# Tuning a nanobody against the ribonuclease P protein

A tryptophan beside an isoleucine marks a largely helical site on the ribonuclease P protein component from Atribacterota. Arginines and glutamates share the site, offering a nanobody both oily and charged surfaces.

Target sequence: MMETLTRERDFARIFEEGKRIGIGPLRLFFYRREMGPVRVCFVGRSKKAVCRNRIRRRLREAFRVHYYPIWKDQPFDLVFVGDEGIASVEFPLLVRWMGELLGRVEQDG

Starting nanobody: DVQLVESGGGLVQPGGSLRLSCVASGFRVLFHVTGWVRQAPGKGLEWVSDIVGAGFTYYADSVKGRFAISRDNAKNTLYLQMNRLKPEDTAVYYCARHSVLLEWGLYSRRFIAGQGTQVTVSS

Modelled complex:
């Protein structure tokens, strides 16, 4: 259902031509396309694979449940990057941080 | 232009209820963290409530169970239903859009609010 970013050239475009914002241990890289559904990627940064997977799961769940219903037709490529603090932060706070970043995307994008 | 306009304040007795409204223009409330803050006489701003995303709501402990935030996306309007009001709820209530950014070690916070609406709970 939720379309994911998988192509290397799409990531390169986001990182080279897109914008970057952050709050606490959460960063969001984004690029506005002409049209099409939202495309997303969730990245966990940790030396431990278990921690990286937990970060990815928490980021994915926060976006899928709370934001995807309203963002699904927005023409953006979004890469959420979480540092180790994402693995342990209170989930309501993670949701709130994500909302603040997404509000900036809508305003600035 | 971004604008928030609050209404619905007034004078009520303790135990009473009021419903505040906030009409937003220049942005879509659906896509932003929005909510209510208040300022009692001679005090700083106190966060009251937020609504985010698909309709998740958050409350300060002092109002939890008594206040209910809601949103009408078609009208681009926020509401705050305030029940069982206490004298300590007396304040100017502001509708607000929260924006907090960190970029590569920089911290930037933007807070956009309206003119406020006075709520007075007389004992």
């Amino acid at each position: 259902m939720m379309e994911t970013l998988t192509r290397e050239r799409d990531f390169a475009r986001i990182f080279e031509e897109g914008k970057r914002i952050g709050i606490g241990p959460l960063r969001l890289f984004f690029y506005r396309r002409e049209m099409g559904p939202v495309r997303v990627c969730f990245v966990g940064r940790s030396k431990k694979a278990v921690c990286r997977n937990r970060i990815r799961r928490r980021l994915r769940e926060a976006f899928r449940v709370h934001y995807y219903p309203i963002w699904k037709d927005q023409p953006f490529d979004l890469v959420f990057v979480g540092d180790e603090g994402i693995a342990s932060v209170e989930f309501p706070l993670l949701v709130r941080w994500m909302g603040e970043l997404l509000g900036r995307v809508e305003q600035d994008g | 232009d971004v604008q928030l306009v609050e209404s619905g304040g007034g004078l009520v007795q303790p135990g009473g209820s009021l419903r505040l409204s906030c009409v937003a223009s220049g942005f879509r409330v659906l896509f932003h963290v929005t909510g209510w803050v208040r300022q009692a006489p001679g005090k700083g701003l106190e966060w009251v409530s937020d609504i985010v995303g698909a309709g998740f709501t958050y409350y300060a402990d002092s109002v939890k169970g008594r206040f209910a935030i809601s949103r009408d996306n078609a009208k681009n309007t926020l509401y705050l239903q305030m029940n069982r009001l206490k004298p300590e709820d007396t304040a100017v209530y502001y509708c607000a859009r929260h924006s907090v950014l960190l970029e590569w070690g920089l911290y930037s916070r933007r807070f956009i609010a309206g003119q406020g609406t006075q709520v007075t709970v007389s004992s």

All structures and binding changes here are computed predictions, not measurements. Numbering runs sequentially along each chain, without an antibody scheme. Each round is compared with the working design, the best variant so far.

## The edges and center of the site

Binder Val100 rests against target Glu100. What does Val100Trp do?

Predicted binding is weaker, so valine stays. The tryptophan only grazes Glu100, suggesting that its rigid ring finds nowhere to settle.

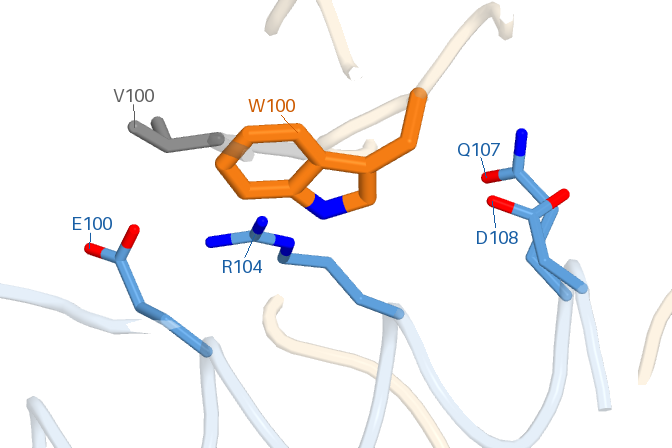
Val100Trp near target Glu100 and Arg104, with the old side chain gray, the new one orange and target residues blue. In every panel, a dashed line is a polar contact in that particular model; the text goes by what most predictions agree on, which may be fewer bonds.

Binder Val52 lightly touches target Tyr67 and Val95, while binder Gly53 skims His66, Tyr67 and Ile70. How does Val52Tyr + Gly53Asp fare?

The pair is predicted to impair binding severely and is dropped. No reliable pose emerges. Crowding is plausible, but either substitution could be responsible.

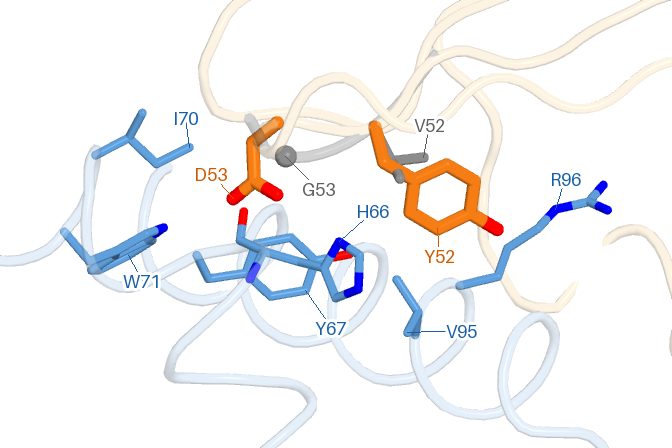
Val52Tyr + Gly53Asp overlaid on the earlier pose, near target His66, Tyr67, Ile70 and Val95.

Binder Leu30 lies against target Ile70. What follows from Leu30Lys?

Predicted binding is essentially unchanged, and leucine stays. Lysine hardly reaches Ile70, and binder Val33 and Tyr58 lose contacts, but binder Ala54 now meets target Pro69, perhaps compensating.

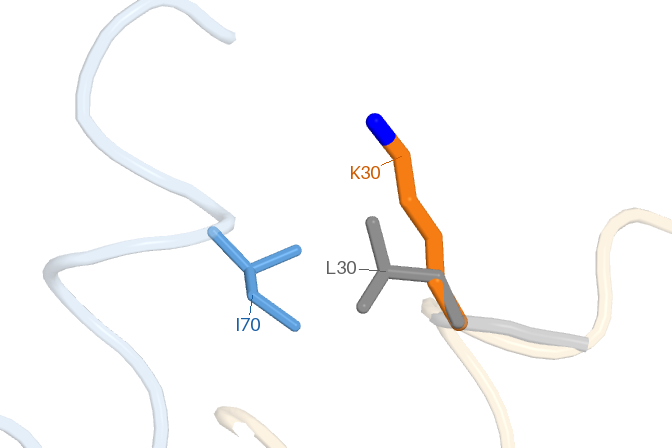
Leu30Lys beside target Ile70.

What if binder Val100, against target Glu100, undergoes Val100Lys?

The model finds binding about as likely, so valine remains. Lysine's link to Glu100 is a backbone hydrogen bond, with no salt bridge, so its charge apparently adds little.

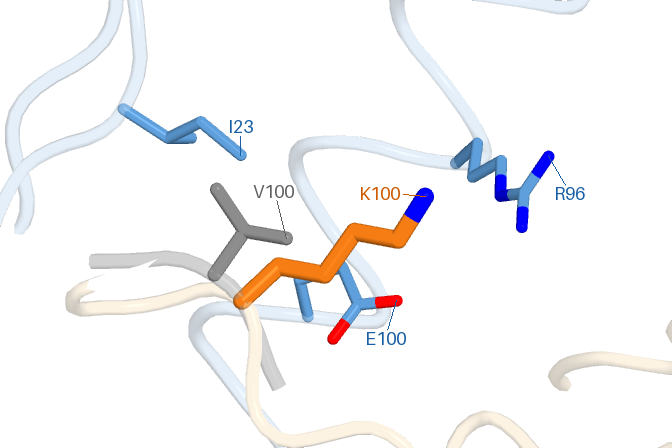
Val100Lys with target Ile23, Arg96 and Glu100.

Binder Val33 covers target Gly99 and Glu100. What comes of Val33Gly?

It is predicted to destabilize the complex and is set aside. Glycine makes no lasting contact and the pose moves. Valine probably fills the hollow that Gly99 leaves on the helix.

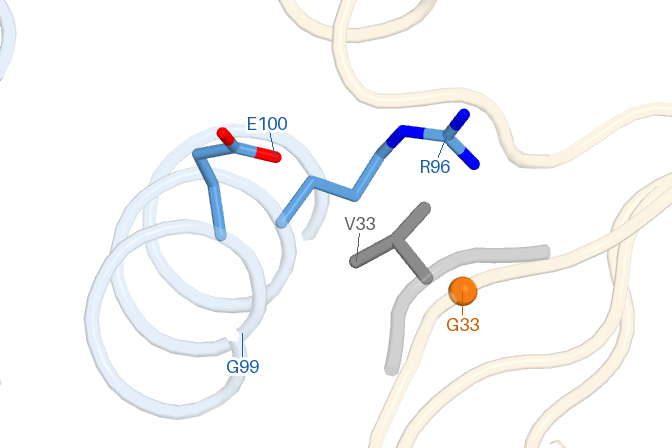
Val33Gly opposite target Arg96, Gly99 and Glu100.

Binder Asp50 forms a salt bridge with target Arg96, while binder Arg110 sits near the like charge of target Arg104. How does Asp50Arg + Arg110Asp compare?

Predicted binding is reduced, and neither is kept. Arg50 now presses against positive Arg96, while Asp110 finds no steady partner. Losing the bridge may outweigh any repulsion relieved.

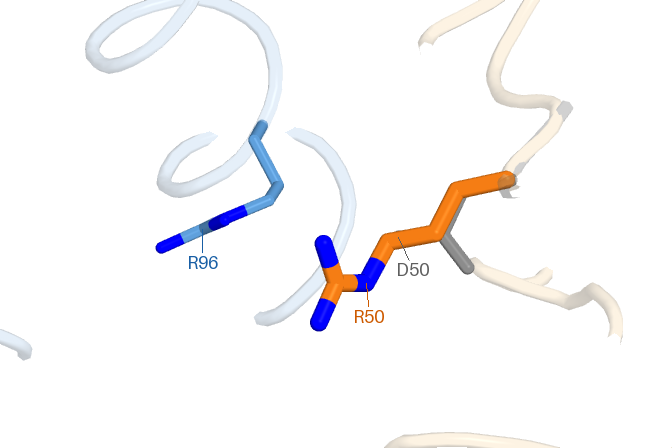
Asp50Arg beside target Arg96.

## The patch around target Trp71

Binder Phe31 nestles against target Ile70, Trp71, Gln74 and Glu106, and binder Phe56 against His66. What happens with Phe31Asn + Phe56Gln?

By the model, this variant is far less likely to bind, and it is discarded. It has no dependable pose, possibly because small amides cannot replace aromatic packing.

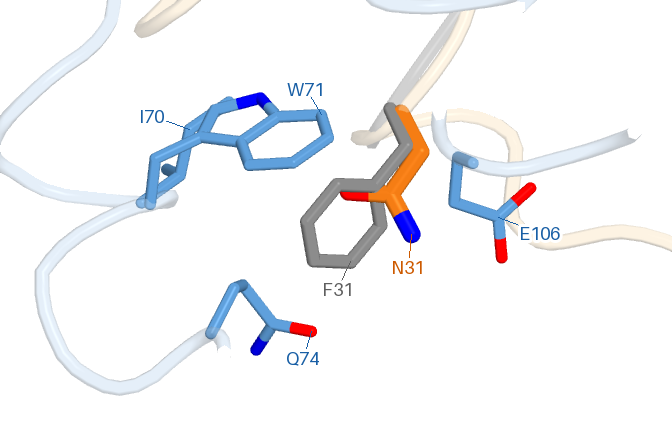
Phe31Asn overlaid on the earlier pose, with target Ile70, Trp71, Gln74 and Glu106.

Binder Phe31 occupies that patch, whereas binder Glu103 has no steady target contact. What about Phe31Thr + Glu103Trp?

Predicted binding is much weaker, so both are dropped. The nanobody cannot be placed confidently, and this round alone cannot separate the substitutions.

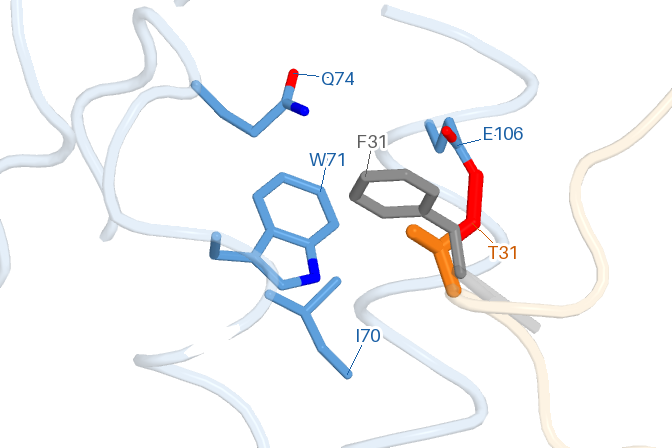
Phe31Thr from the paired substitution, near target Ile70 and Trp71.

What does Phe31Thr do alone at the same patch?

It too is predicted to impair binding greatly, and phenylalanine stays. Again no reliable pose appears. Replacing this ring is sufficient, which suggests that it anchors the nanobody.

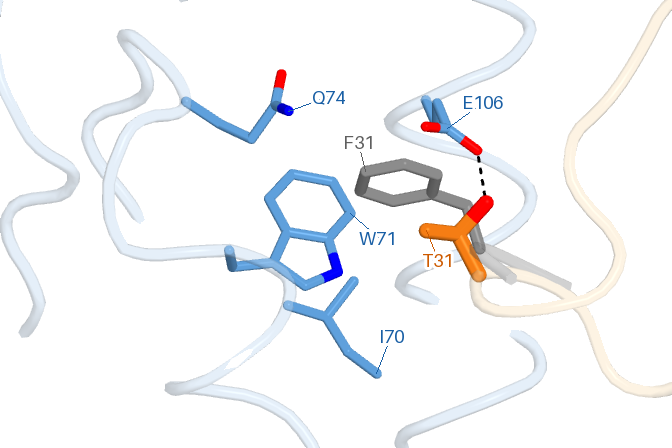
Phe31Thr with target Ile70, Trp71, Gln74 and Glu106.

## The target's strand and neighboring helices

Binder Trp104 leans on target Arg20. What is the effect of Trp104Pro?

Predicted binding is improved, and Pro104 enters the working design. Proline makes no steady target contact, but binder His98 gains a hydrogen bond to target Glu100. Removing the bulky ring may let the loop settle better.

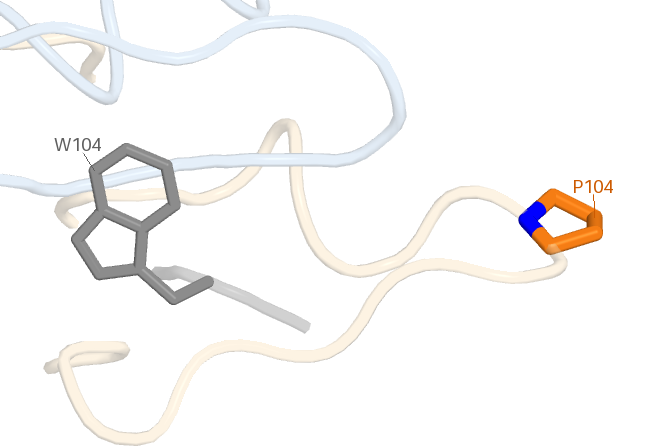
Trp104Pro, with no target residue near enough to draw.

Binder Tyr58 now contacts target Pro92 and Arg96. How does Tyr58Leu perform?

It is predicted to stabilize the complex and is carried forward. Leucine retains Pro92 as the pose shifts. Binder Phe56 gains target Val95, and binder Val100 gains target Ile23 and Leu101. This hydrophobic packing probably outweighs the contacts lost, including the His98 hydrogen bond.

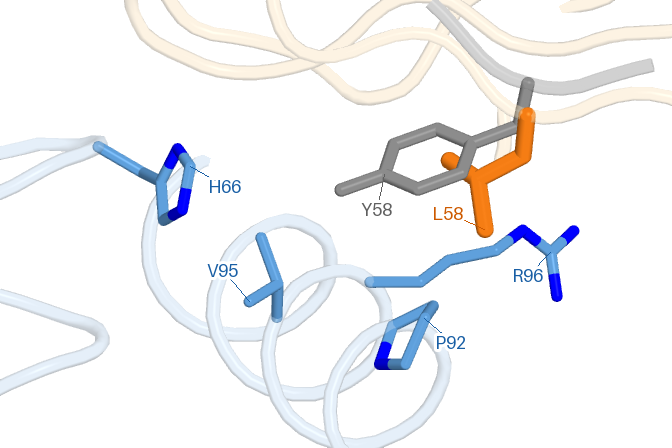
Tyr58Leu with target His66, Pro92, Val95 and Arg96.

Binder Gly105 brushes target Arg20, and binder Arg109 forms a salt bridge with target Glu100 near positive Arg96. What does Gly105Tyr + Arg109Phe bring?

Predicted binding is reduced, so the pair is rejected. Tyr105 finds no steady partner, Phe109 meets target Ile23, and binder Val100 loses some packing. The new ring contact may not repay the missing bridge.

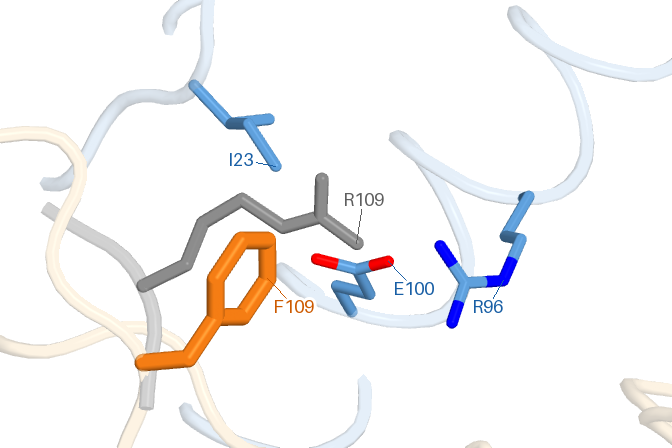
Arg109Phe with target Ile23, Arg96 and Glu100.

Binder Gly53 just reaches target His66, Tyr67 and Ile70. How does Gly53Glu turn out?

Binding is far less likely by the model, and glycine stays. There is no trustworthy pose. Together with the earlier aspartate variant, this suggests little tolerance for bulk or negative charge here.

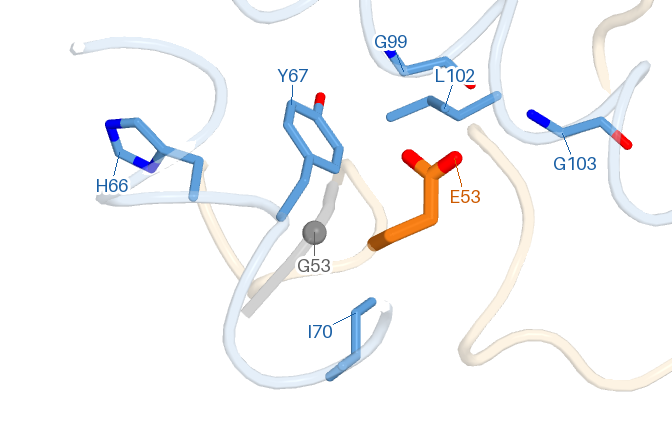
Gly53Glu near target His66, Tyr67 and Ile70.

Binder Tyr107 lies over target Gly22 and Ile23. What results from Tyr107Arg?

Predicted binding is about the same, and tyrosine is retained. Arginine holds no steady contact, and the pose shifts. Binder Leu106 picks up Ile23, perhaps offsetting contacts lost by binder Val100.

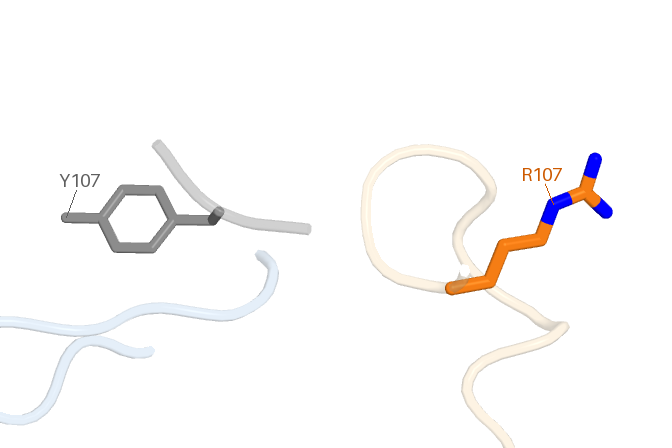
Tyr107Arg, with no target residue within drawing range.

## The helix carrying target Glu100 and Arg104

Binder Pro104 has no steady partner, and binder Arg110 remains near target Arg104. What does Pro104Gly + Arg110Glu do?

Predicted binding is stronger, and both join the working design. Gly104 makes no lasting contact, while Glu110 forms a salt bridge with Arg104. Turning repulsion into attraction is a likely reason, though neither substitution is tested alone.

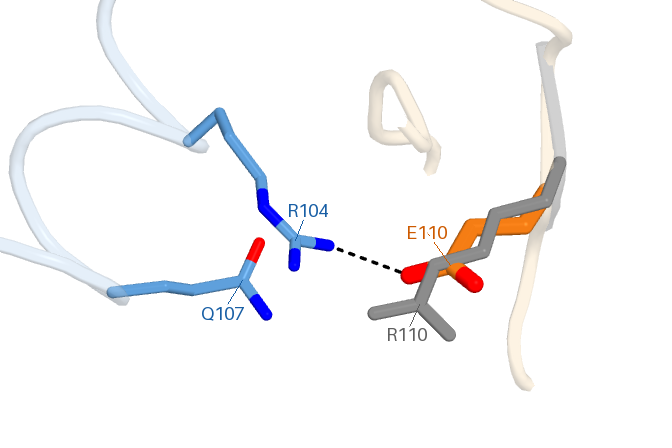
Arg110Glu with target Arg104 and Gln107.

Binder Val100 now contacts target Ile23 and Leu101, with a backbone hydrogen bond to target Arg104. How does Val100His fare?

It is predicted to impair binding and is not kept. Histidine trades those contacts for a backbone hydrogen bond to target Glu100, and the binder's own Leu101 moves onto Ile23. The polar ring probably fits this hydrophobic spot less well.

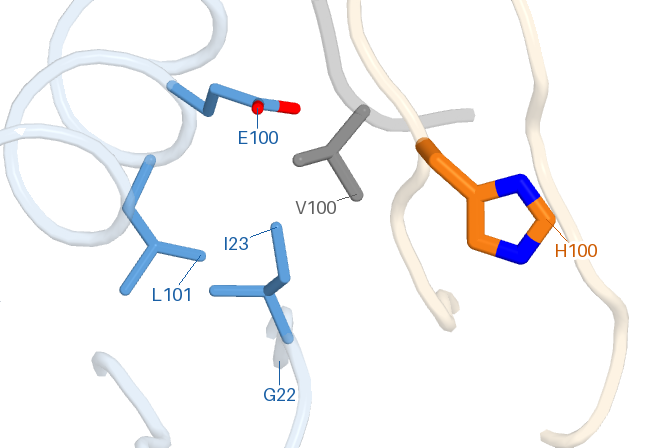
Val100His with target Gly22, Ile23, Glu100 and Leu101.

Binder Val33 touches target Arg96, Gly99 and Glu100, while binder Gly105 grazes Arg20. What follows from Val33Ile + Gly105Ser?

Predicted binding is greatly reduced, and both are dropped. Isoleucine keeps valine's partners and serine has no steady one, while binder Leu58 and Tyr107 lose target Pro92 and Gly22, respectively. The contacts do not explain so large a loss.

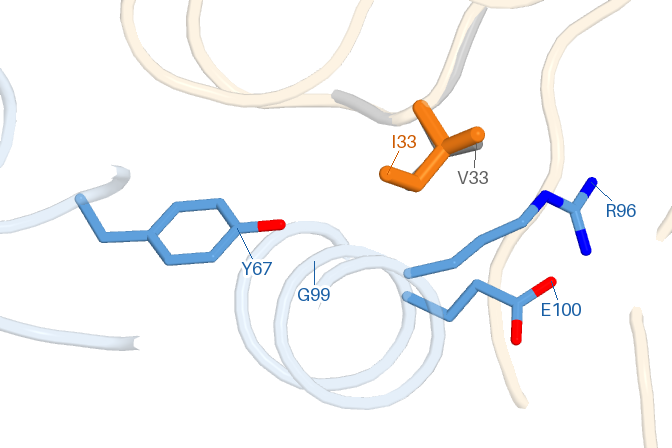
Val33Ile with target Tyr67, Arg96, Gly99 and Glu100.

With binder Val100 still against target Ile23 and Leu101, what does Val100Asp do?

It is predicted to destabilize the complex, so valine stays. The contacts rearrange as with histidine, including the backbone hydrogen bond to target Glu100. That similarity points to lost hydrophobic packing more than to charge.

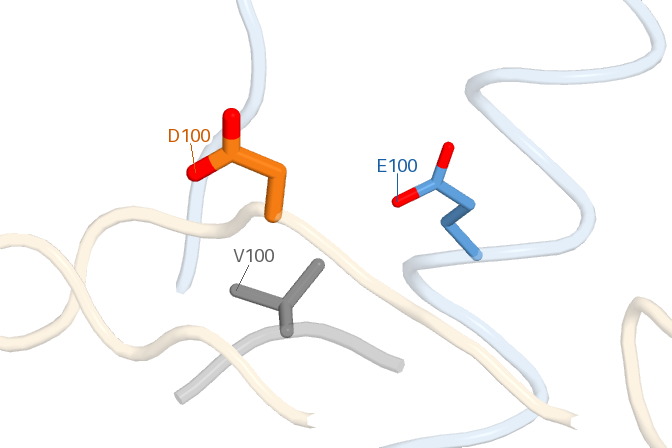
Val100Asp beside target Glu100.

## The whole interface

The best design carries Tyr58Leu + Trp104Gly + Arg110Glu relative to the start. Its predicted binding is far stronger, and its interface is modelled with confidence.

Final nanobody: DVQLVESGGGLVQPGGSLRLSCVASGFRVLFHVTGWVRQAPGKGLEWVSDIVGAGFTLYADSVKGRFAISRDNAKNTLYLQMNRLKPEDTAVYYCARHSVLLEGGLYSREFIAGQGTQVTVSS

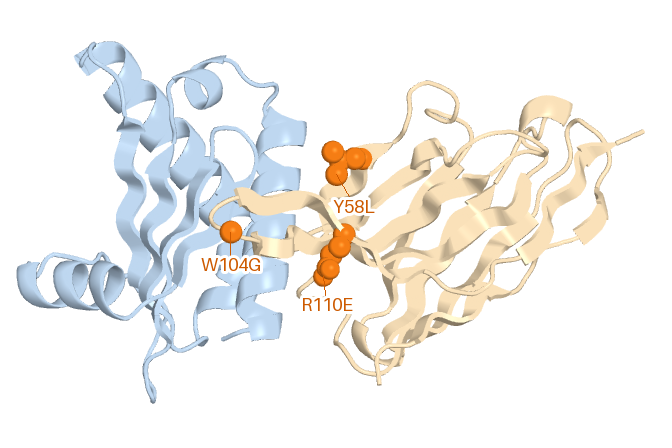
The final complex, with the target pale blue, the binder pale orange and side chains that differ from the start as orange spheres.

The predictions favor an aromatic ring at binder position 31 against target Ile70 and Trp71. They also favor compact hydrophobic side chains on the binder: Val33 over target Gly99, Leu58 on Pro92, and Val100 against Ile23 and Leu101. The preferred charges are complementary, with binder Asp50, Arg109 and Glu110 facing target Arg96, Glu100 and Arg104, respectively, although that evidence comes from paired substitutions.

On the binder, the model favors glycine at 53 and a small residue in place of tryptophan at 104. It disfavors small polar residues at 31, acids at 53, glycine at 33, and tryptophan, histidine or aspartate at 100.